Editing a minibinder against a Maf family protein

The target, a Maf family protein from Ruminococcus: MKIILASASPRRRELMRYITEDFEAVSMDCDETLPDNIEPIAASEYLAVLKARAAAEKYPDCIVIGCDTTVICGSEILGKPRDRAQCIADISKLSGRTHQVITGCCIIKAGKVSSFSEVTDVTFRKLTQSETEAYADTDEPYDKAGGYGIQGLGSALISHINGDFFNVVGLPVGRLFNELKNVGADITDRPTA

The starting binder, 63 residues long: VEININLEELISSPDFMTDLIDLQMALQEYGEDAVFIVDGKEFTVEEMRELIKKLYRAARERQ

Here is the predicted structure of the unmutated complex.
């Protein structure tokens, strides 16, 4: 069966190539509004299921994969900062603390829905105000949950992680590989690249 | 549309989080156009929203 990655993210497209080269990435036009009663830890898995369902409707004869990444500090979801002031505020909340990056994934094959989430703890260095402002003055934060990217300039903000690095980038490659095997996707036992 | 929920079956499912998300989506899609029955008792939309919120917390605490 053909594999559809229901994501517009270039980062996820690149990471998916470590699992298989034989897929098509598509953008899904979904209302990504979270319900008022959702707990932050479930948000990315909910959105992954939403995207996968939309893709399965359009590609009923394919294996479809929905994905979504959230950044959680305490009980708060940190989205993409809308401006510099929001970016500074969000990065300041993360400074010197551990937060969670959660990527939800959903696989739909022949009407069967399988979903999961992967959690990585990310710990920031204690940042000066000057460091926070300098990062917010780059182009990097504004298309990323939490207002930072672990790859590139945002790497300098991070002390350490506990968990899957690729999960923080946007796709839990190892976990997703295993789950695709479990549903009988036509992928090799070895990563391609 | 009538949606019947057995709480013990839902909570003990190995796919608890997936099934809970499916229930959330049914609530979003149908709202008051569906009748939600939990262990034989009819729940309002607001009662369902609160139930689902508690179930998310229960699922989180298992992890």
């Amino acid at each position: 069966m053909k594999i559809i990655l229901a994501s517009a993210s270039p980062r996820r497209r690149e990471l998916m190539r470590y699992i298989t080269e034989d897929f098509e990435a598509v953008s899904m036009d979904c209302d990504e509004t979270l319900p008022d009663n959702i707990e932050p830890i479930a948000a990315s898995e909910y959105l992954a299921v939403l995207k996968a369902r939309a893709a399965a409707e359009k590609y009923p004869d394919c294996i479809v994969i929905g994905c979504d990444t959230t950044v959680i500090c305490g009980s708060e979801i940190l989205g993409k900062p809308r401006d510099r002031a929001q970016c500074i505020a969000d990065i300041s909340k993360l400074s010197g603390r551990t937060h969670q990056v959660i990527t939800g994934c959903c696989i739909i094959k022949a009407g069967k829905v399988s979903s999961f989430s992967e959690v990585t703890d990310v710990t920031f260095r204690k940042l000066t105000q000057s460091e926070t402002e300098a990062y917010a003055d780059t182009d990097e934060p504004y298309d990323k949950a939490g207002g930072y990217g672990i790859q590139g300039l945002g790497s300098a903000l991070i002390s350490h992680i506990n968990g899957d690095f690729f999960n923080v980038v946007g796709l839990p490659v190892g976990r997703l590989f295993n789950e695709l095997k479990n549903v009988g996707a036509d992928i090799t036992d070895r990563p391609t690249a | 549309v009538e949606i019947n929920i057995n709480l013990e079956e839902l909570i003990s499912s190995p796919d608890f989080m997936t099934d809970l998300i499916d229930l959330q989506m049914a609530l979003q899609e149908y709202g008051e156009d569906a009748v939600f029955i939990v262990d034989g008792k009819e729940f309002t939309v607001e009662e369902m929203r609160e139930l689902i919120k508690k179930l998310y917390r229960a699922a989180r605490e298992r992890q």

The target site comprises a loop from Pro35 to Glu39, a helix from Ile41 to Arg53, and a strand carrying Val113, Ser115 and Ser117. The binder meets it with its second and third helices. All structures and effects on binding described here come from computer prediction, not laboratory measurement. Each mutant is built from and compared with the reference, the best design so far, which is initially the starting binder.

What happens on changing the binder's arginine 57 to aspartate? The mutant is predicted to bind far worse. Arg57, on the third helix, forms a salt bridge with the target's Glu39. Aspartate reverses the charge, probably turning attraction into repulsion, and the mutant cannot be placed on the target with confidence. Arg57 stays.

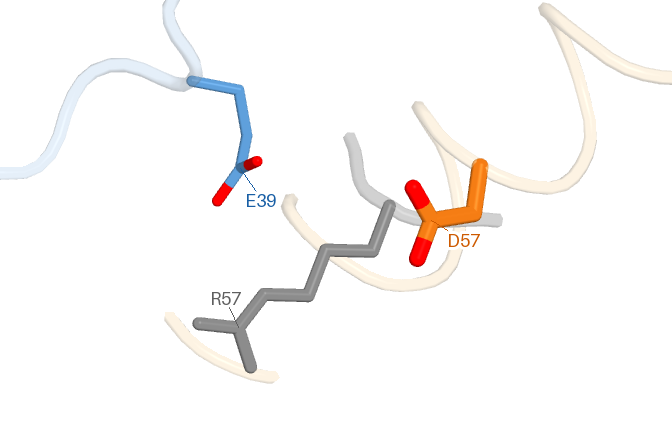
Arginine 57 to aspartate near Glu39, with the old side chain gray, the new one orange and target residues blue. Here and below, any dashes link polar atoms that lie close in one sampled model; a bond that most other predictions lack is treated as absent in the text.

How does lysine 53 to leucine fare? It is disfavored by the calculation. Lys53, also on the third helix, only grazes the target's Asn37 and Glu39, while leucine rests against Glu39. A greasy side chain may be a poor neighbor for a carboxylate that prefers water or polar partners. The edit is dropped.

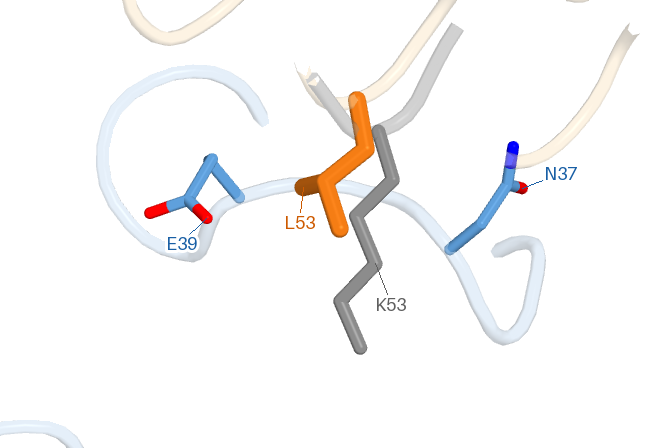
Lysine 53 to leucine, with the target's Asn37 and Glu39.

What about lysine 53 to glutamine? Predicted binding is about the same. Glutamine brushes Asn37 and Glu39 just as lysine does. Together with the leucine result, this suggests that polarity matters more here than positive charge. The reference keeps its lysine.

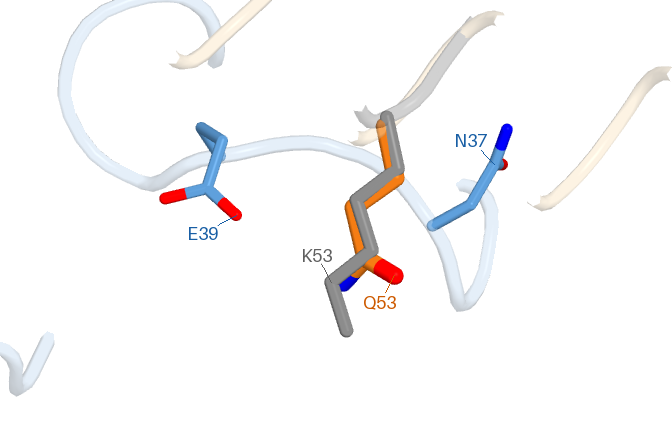
Lysine 53 to glutamine, with the target's Asn37 and Glu39.

What comes of pairing methionine 17 to isoleucine with arginine 60 to tyrosine? This mutant outperforms the reference in silico. On the second helix, Met17 lies against the target's Ala42 and Glu45, whereas isoleucine scarcely reaches Glu45. On the third, tyrosine keeps arginine's contact with Ile41, extends it to Ala42 and hydrogen bonds to Glu45. Elsewhere, the binder's Met25 loses touch with the target's Arg53.

A ring that covers nonpolar surface while offering a hydroxyl to an acid is a plausible source of the gain, but neither edit is tested alone. Both enter the reference.

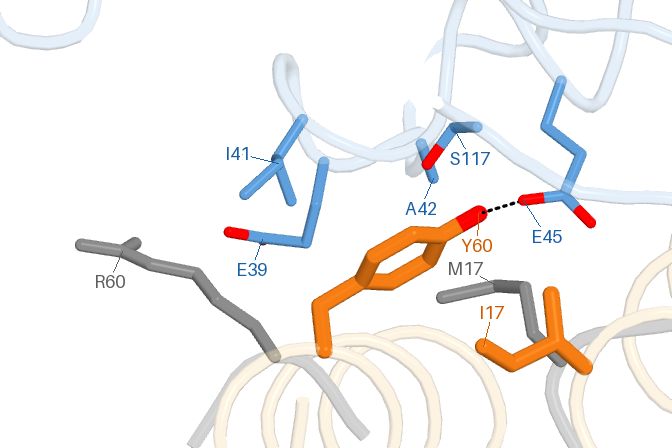
Methionine 17 to isoleucine and arginine 60 to tyrosine, with the target's Ile41, Ala42 and Glu45 among the residues drawn.

What is the effect of glutamine 24 to arginine? The mutant is far inferior by the score. Gln24, on the second helix, sits against the target's Pro35 and Tyr46 and hydrogen bonds to Asn37. With arginine, no reliable binding arrangement emerges, perhaps because the long, charged side chain cannot fit between the target's loop and helix. Gln24 is retained.

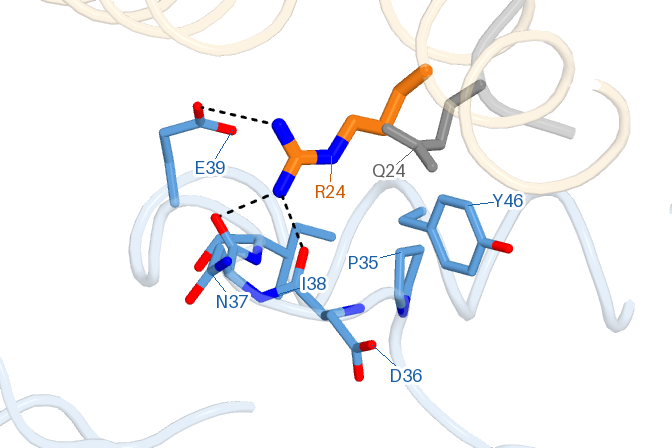
Glutamine 24 to arginine, with target residues Pro35 to Glu39 and Tyr46.

How do isoleucine 17 to glutamate and methionine 25 to arginine do together? They are predicted to bind worse. Glu17 presses closer to the target's Glu45 than isoleucine does, putting acid beside acid. Met25, on the second helix, covers the target's Tyr46, Val49 and Leu50; arginine keeps only Tyr46 and brings its positive charge near the target's Arg53. Either repulsion, or the lost hydrophobic contact, could be responsible. Neither edit is kept.

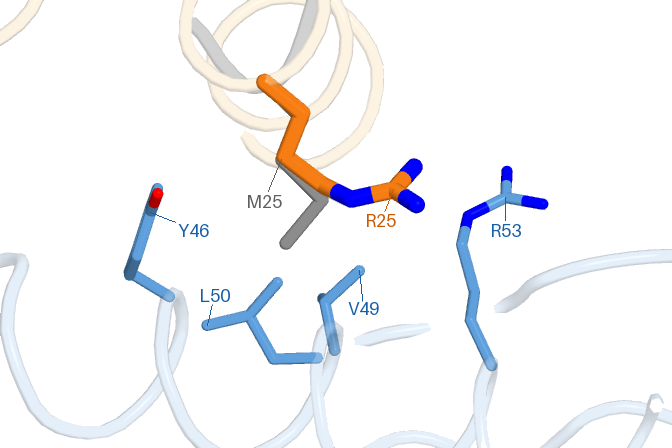
Methionine 25 to arginine, with the target's Tyr46, Val49, Leu50 and Arg53.

Where does isoleucine 21 to leucine land? It underperforms in silico. From the second helix, Ile21 nestles against the target's Glu45, Tyr46 and Val49. Leucine loses Val49, and the binder's Arg57 also stops leaning on the target's Glu39. Since leucine is the same size but branches farther from the backbone, shape seems to matter here. Isoleucine remains.

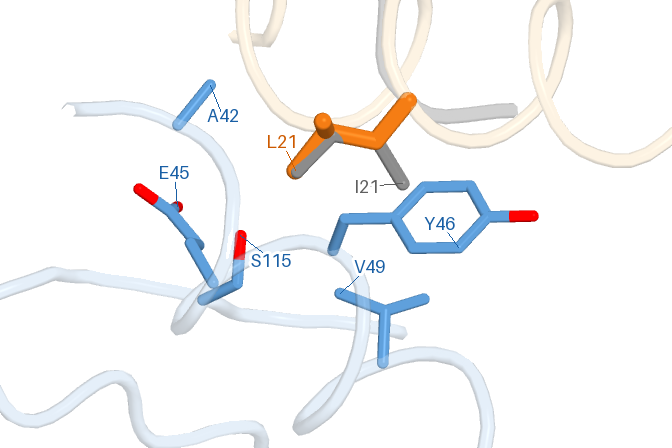
Isoleucine 21 to leucine, with target residues including Glu45, Tyr46 and Val49.

What follows from threonine 18 to leucine combined with tyrosine 60 to serine? The calculation strongly disfavors the pair. Thr18, on the second helix, touches the target's Val113 and hydrogen bonds to Ser115. Leucine keeps Val113 and reaches Val49, but cannot make that bond. Ser60 retains Ile41 while giving up Ala42 and the hydrogen bond to Glu45. Removing the ring may be costly, though this mutant cannot divide the loss between its edits. Both are discarded.

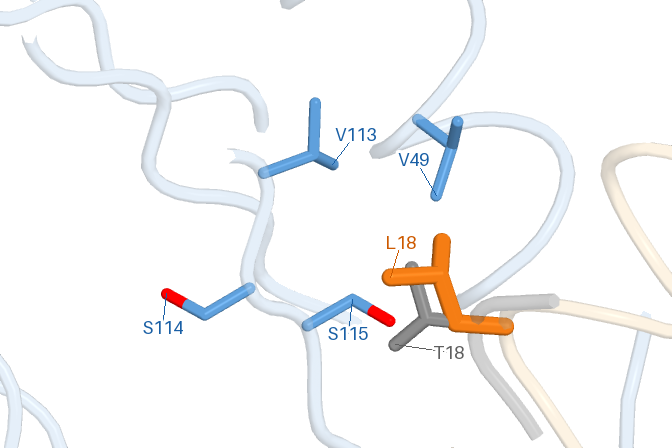
Threonine 18 to leucine, with the target's Val49, Val113, Ser114 and Ser115.

What does arginine 49 to lysine do? The mutant is predicted to bind better. Both residues, on the third helix, lie against the target's Asn37 and make a backbone hydrogen bond with it. Lysine adds a salt bridge to the target's Asp36, which arginine makes in the starting binder but not in the current reference. Its compact charged tip may meet this acid more readily. Lys49 joins the reference.

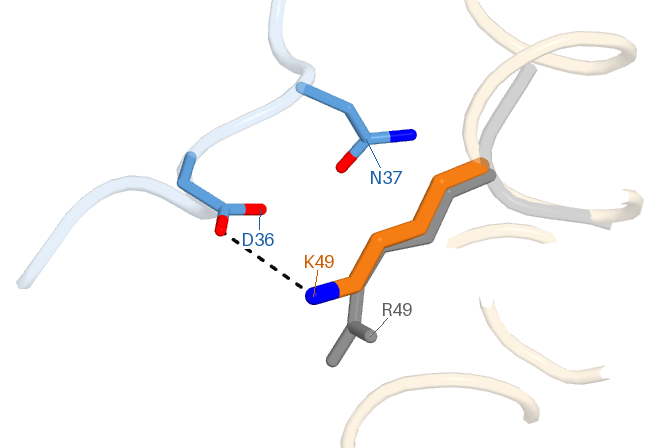
Arginine 49 to lysine, with the target's Asp36 and Asn37.

How does isoleucine 21 to valine compare? Predicted binding is far worse. Valine still meets the target's Tyr46 and Val49 but, being a carbon shorter, no longer reaches Glu45. As with leucine, part of isoleucine's footprint is lost, which probably loosens the middle of the interface. Ile21 stays.

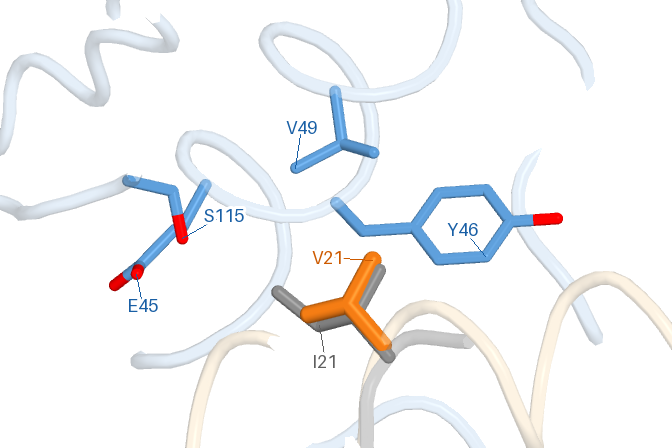
Isoleucine 21 to valine, with the target's Glu45, Tyr46, Val49 and Ser115.

And aspartate 15 to glutamine? The mutant is level with the reference by the score. Asp15, in a binder loop, has no lasting contact with the target, while glutamine hydrogen bonds to the backbone of Val113. A bond at the rim may merely replace one with water. The edit is not adopted.

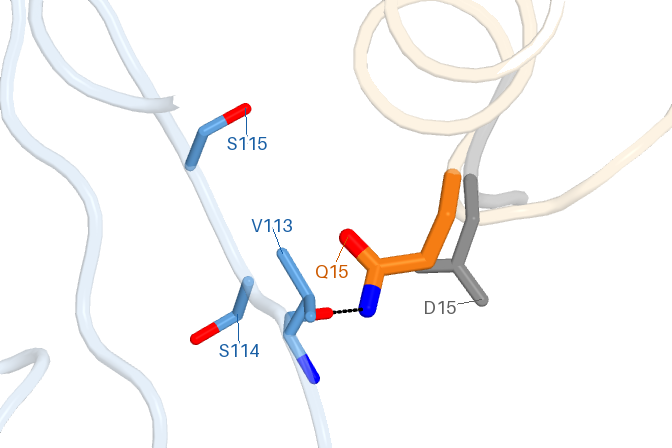
Aspartate 15 to glutamine, with the target's Val113, Ser114 and Ser115.

What if aspartate 15 to glutamine comes with threonine 18 to valine? The calculation has no clear preference. Gln15 again bonds to the target's Val113 backbone. Val18 keeps threonine's contact with Val113 but loses the hydrogen bond to Ser115, and the binder's Ile17 settles against the target's Glu45. These changes may balance, or each may matter little. The reference is unchanged.

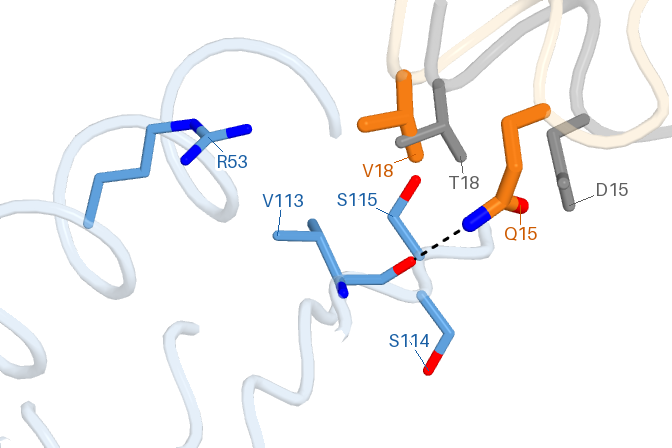
Aspartate 15 to glutamine and threonine 18 to valine, with the target's Arg53 and Val113 to Ser115.

What results from isoleucine 21 to valine alongside glutamine 24 to histidine? This mutant is inferior by the score. Val21 again misses the target's Glu45. His24 preserves glutamine's contacts with Pro35 and Tyr46 and its hydrogen bond to Asn37, and also lies against Asn37 and Ile38. The predicted loss is milder than with valine alone, so histidine may partly compensate, though it is never tested by itself. Neither edit is carried forward.

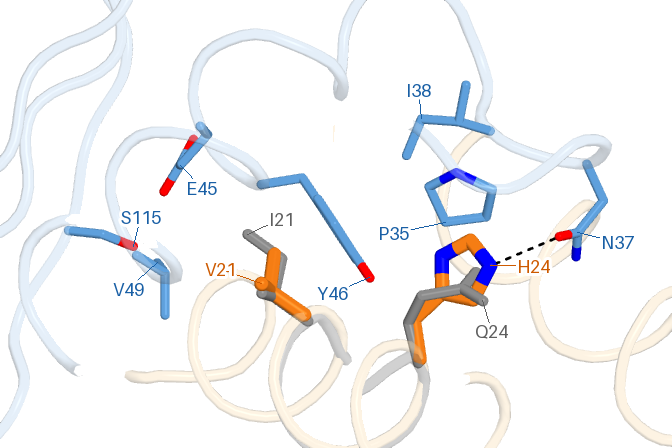
Isoleucine 21 to valine and glutamine 24 to histidine, with target residues including Pro35, Asn37, Ile38 and Tyr46.

How does the binder respond to isoleucine 52 to glutamine? It is predicted to bind worse. Either residue, on the third helix, only skims the target's Asn37, so direct contacts do not explain the result. The binder's Lys53 does lose the contact it now makes with the target's Glu39, hinting at an indirect effect on the helix. Ile52 is kept.

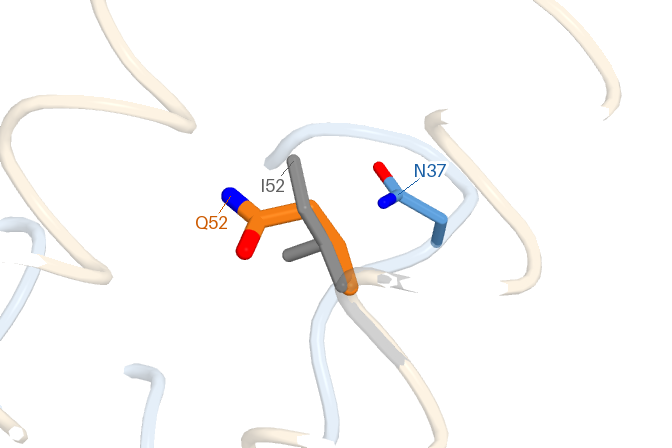
Isoleucine 52 to glutamine, with the target's Asn37.

What does threonine 18 to valine do alone? It performs about as well as the reference in silico. The contact with the target's Val113 survives, the hydrogen bond to Ser115 goes, and the binder's Ile17 again rests on the target's Glu45. Valine closely matches threonine in shape, which suggests that the hydroxyl is dispensable when the fit is preserved. The reference keeps Thr18.

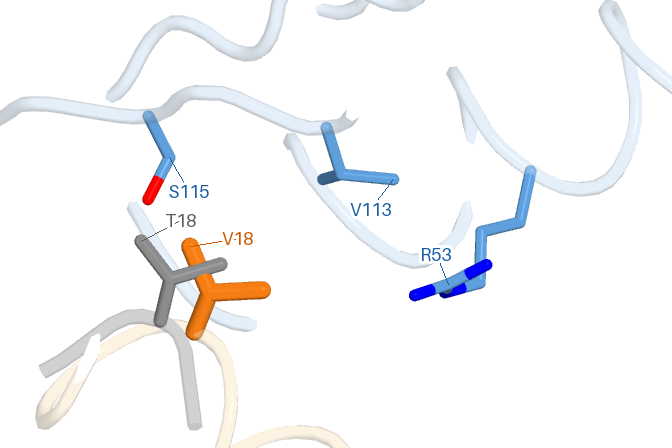
Threonine 18 to valine, with the target's Arg53, Val113 and Ser115.

The best design overall carries methionine 17 to isoleucine, arginine 49 to lysine and arginine 60 to tyrosine. It is predicted to bind far better than the starting binder, with a confidently modelled interface.

Its sequence: VEININLEELISSPDFITDLIDLQMALQEYGEDAVFIVDGKEFTVEEMKELIKKLYRAAYERQ

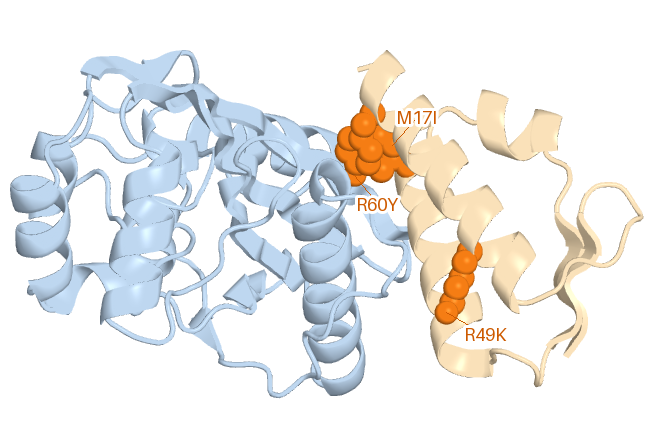
The final complex, with the target pale blue, the binder pale orange and side chains that differ from the start as orange spheres.

On the binder's second helix, the predictions favor isoleucine at 21, over leucine or valine, against the target's Glu45, Tyr46 and Val49. Beside it, Met25 covers the hydrophobic patch extending to Leu50, and position 24 suits a neutral polar side chain that can hydrogen bond to the target's Asn37. Threonine and valine serve about equally at 18. The binder's Asp22 pairs with the target's Arg53, Gln28 meets Pro35, and Tyr56 lies over Ile38, Glu39 and Ala42, though these positions go untested.

On the third helix, the predictions favor positive charge toward the target's acidic loop, with Lys49 facing Asp36 and Arg57 facing Glu39. They also favor a polar residue at 53, isoleucine at 52 and, in combination with Ile17, tyrosine at 60 to span the target's Ile41, Ala42 and Glu45. They argue against placing like charges together, putting arginine at 24, shortening the side chain at 21, or assuming that an extra contact must help.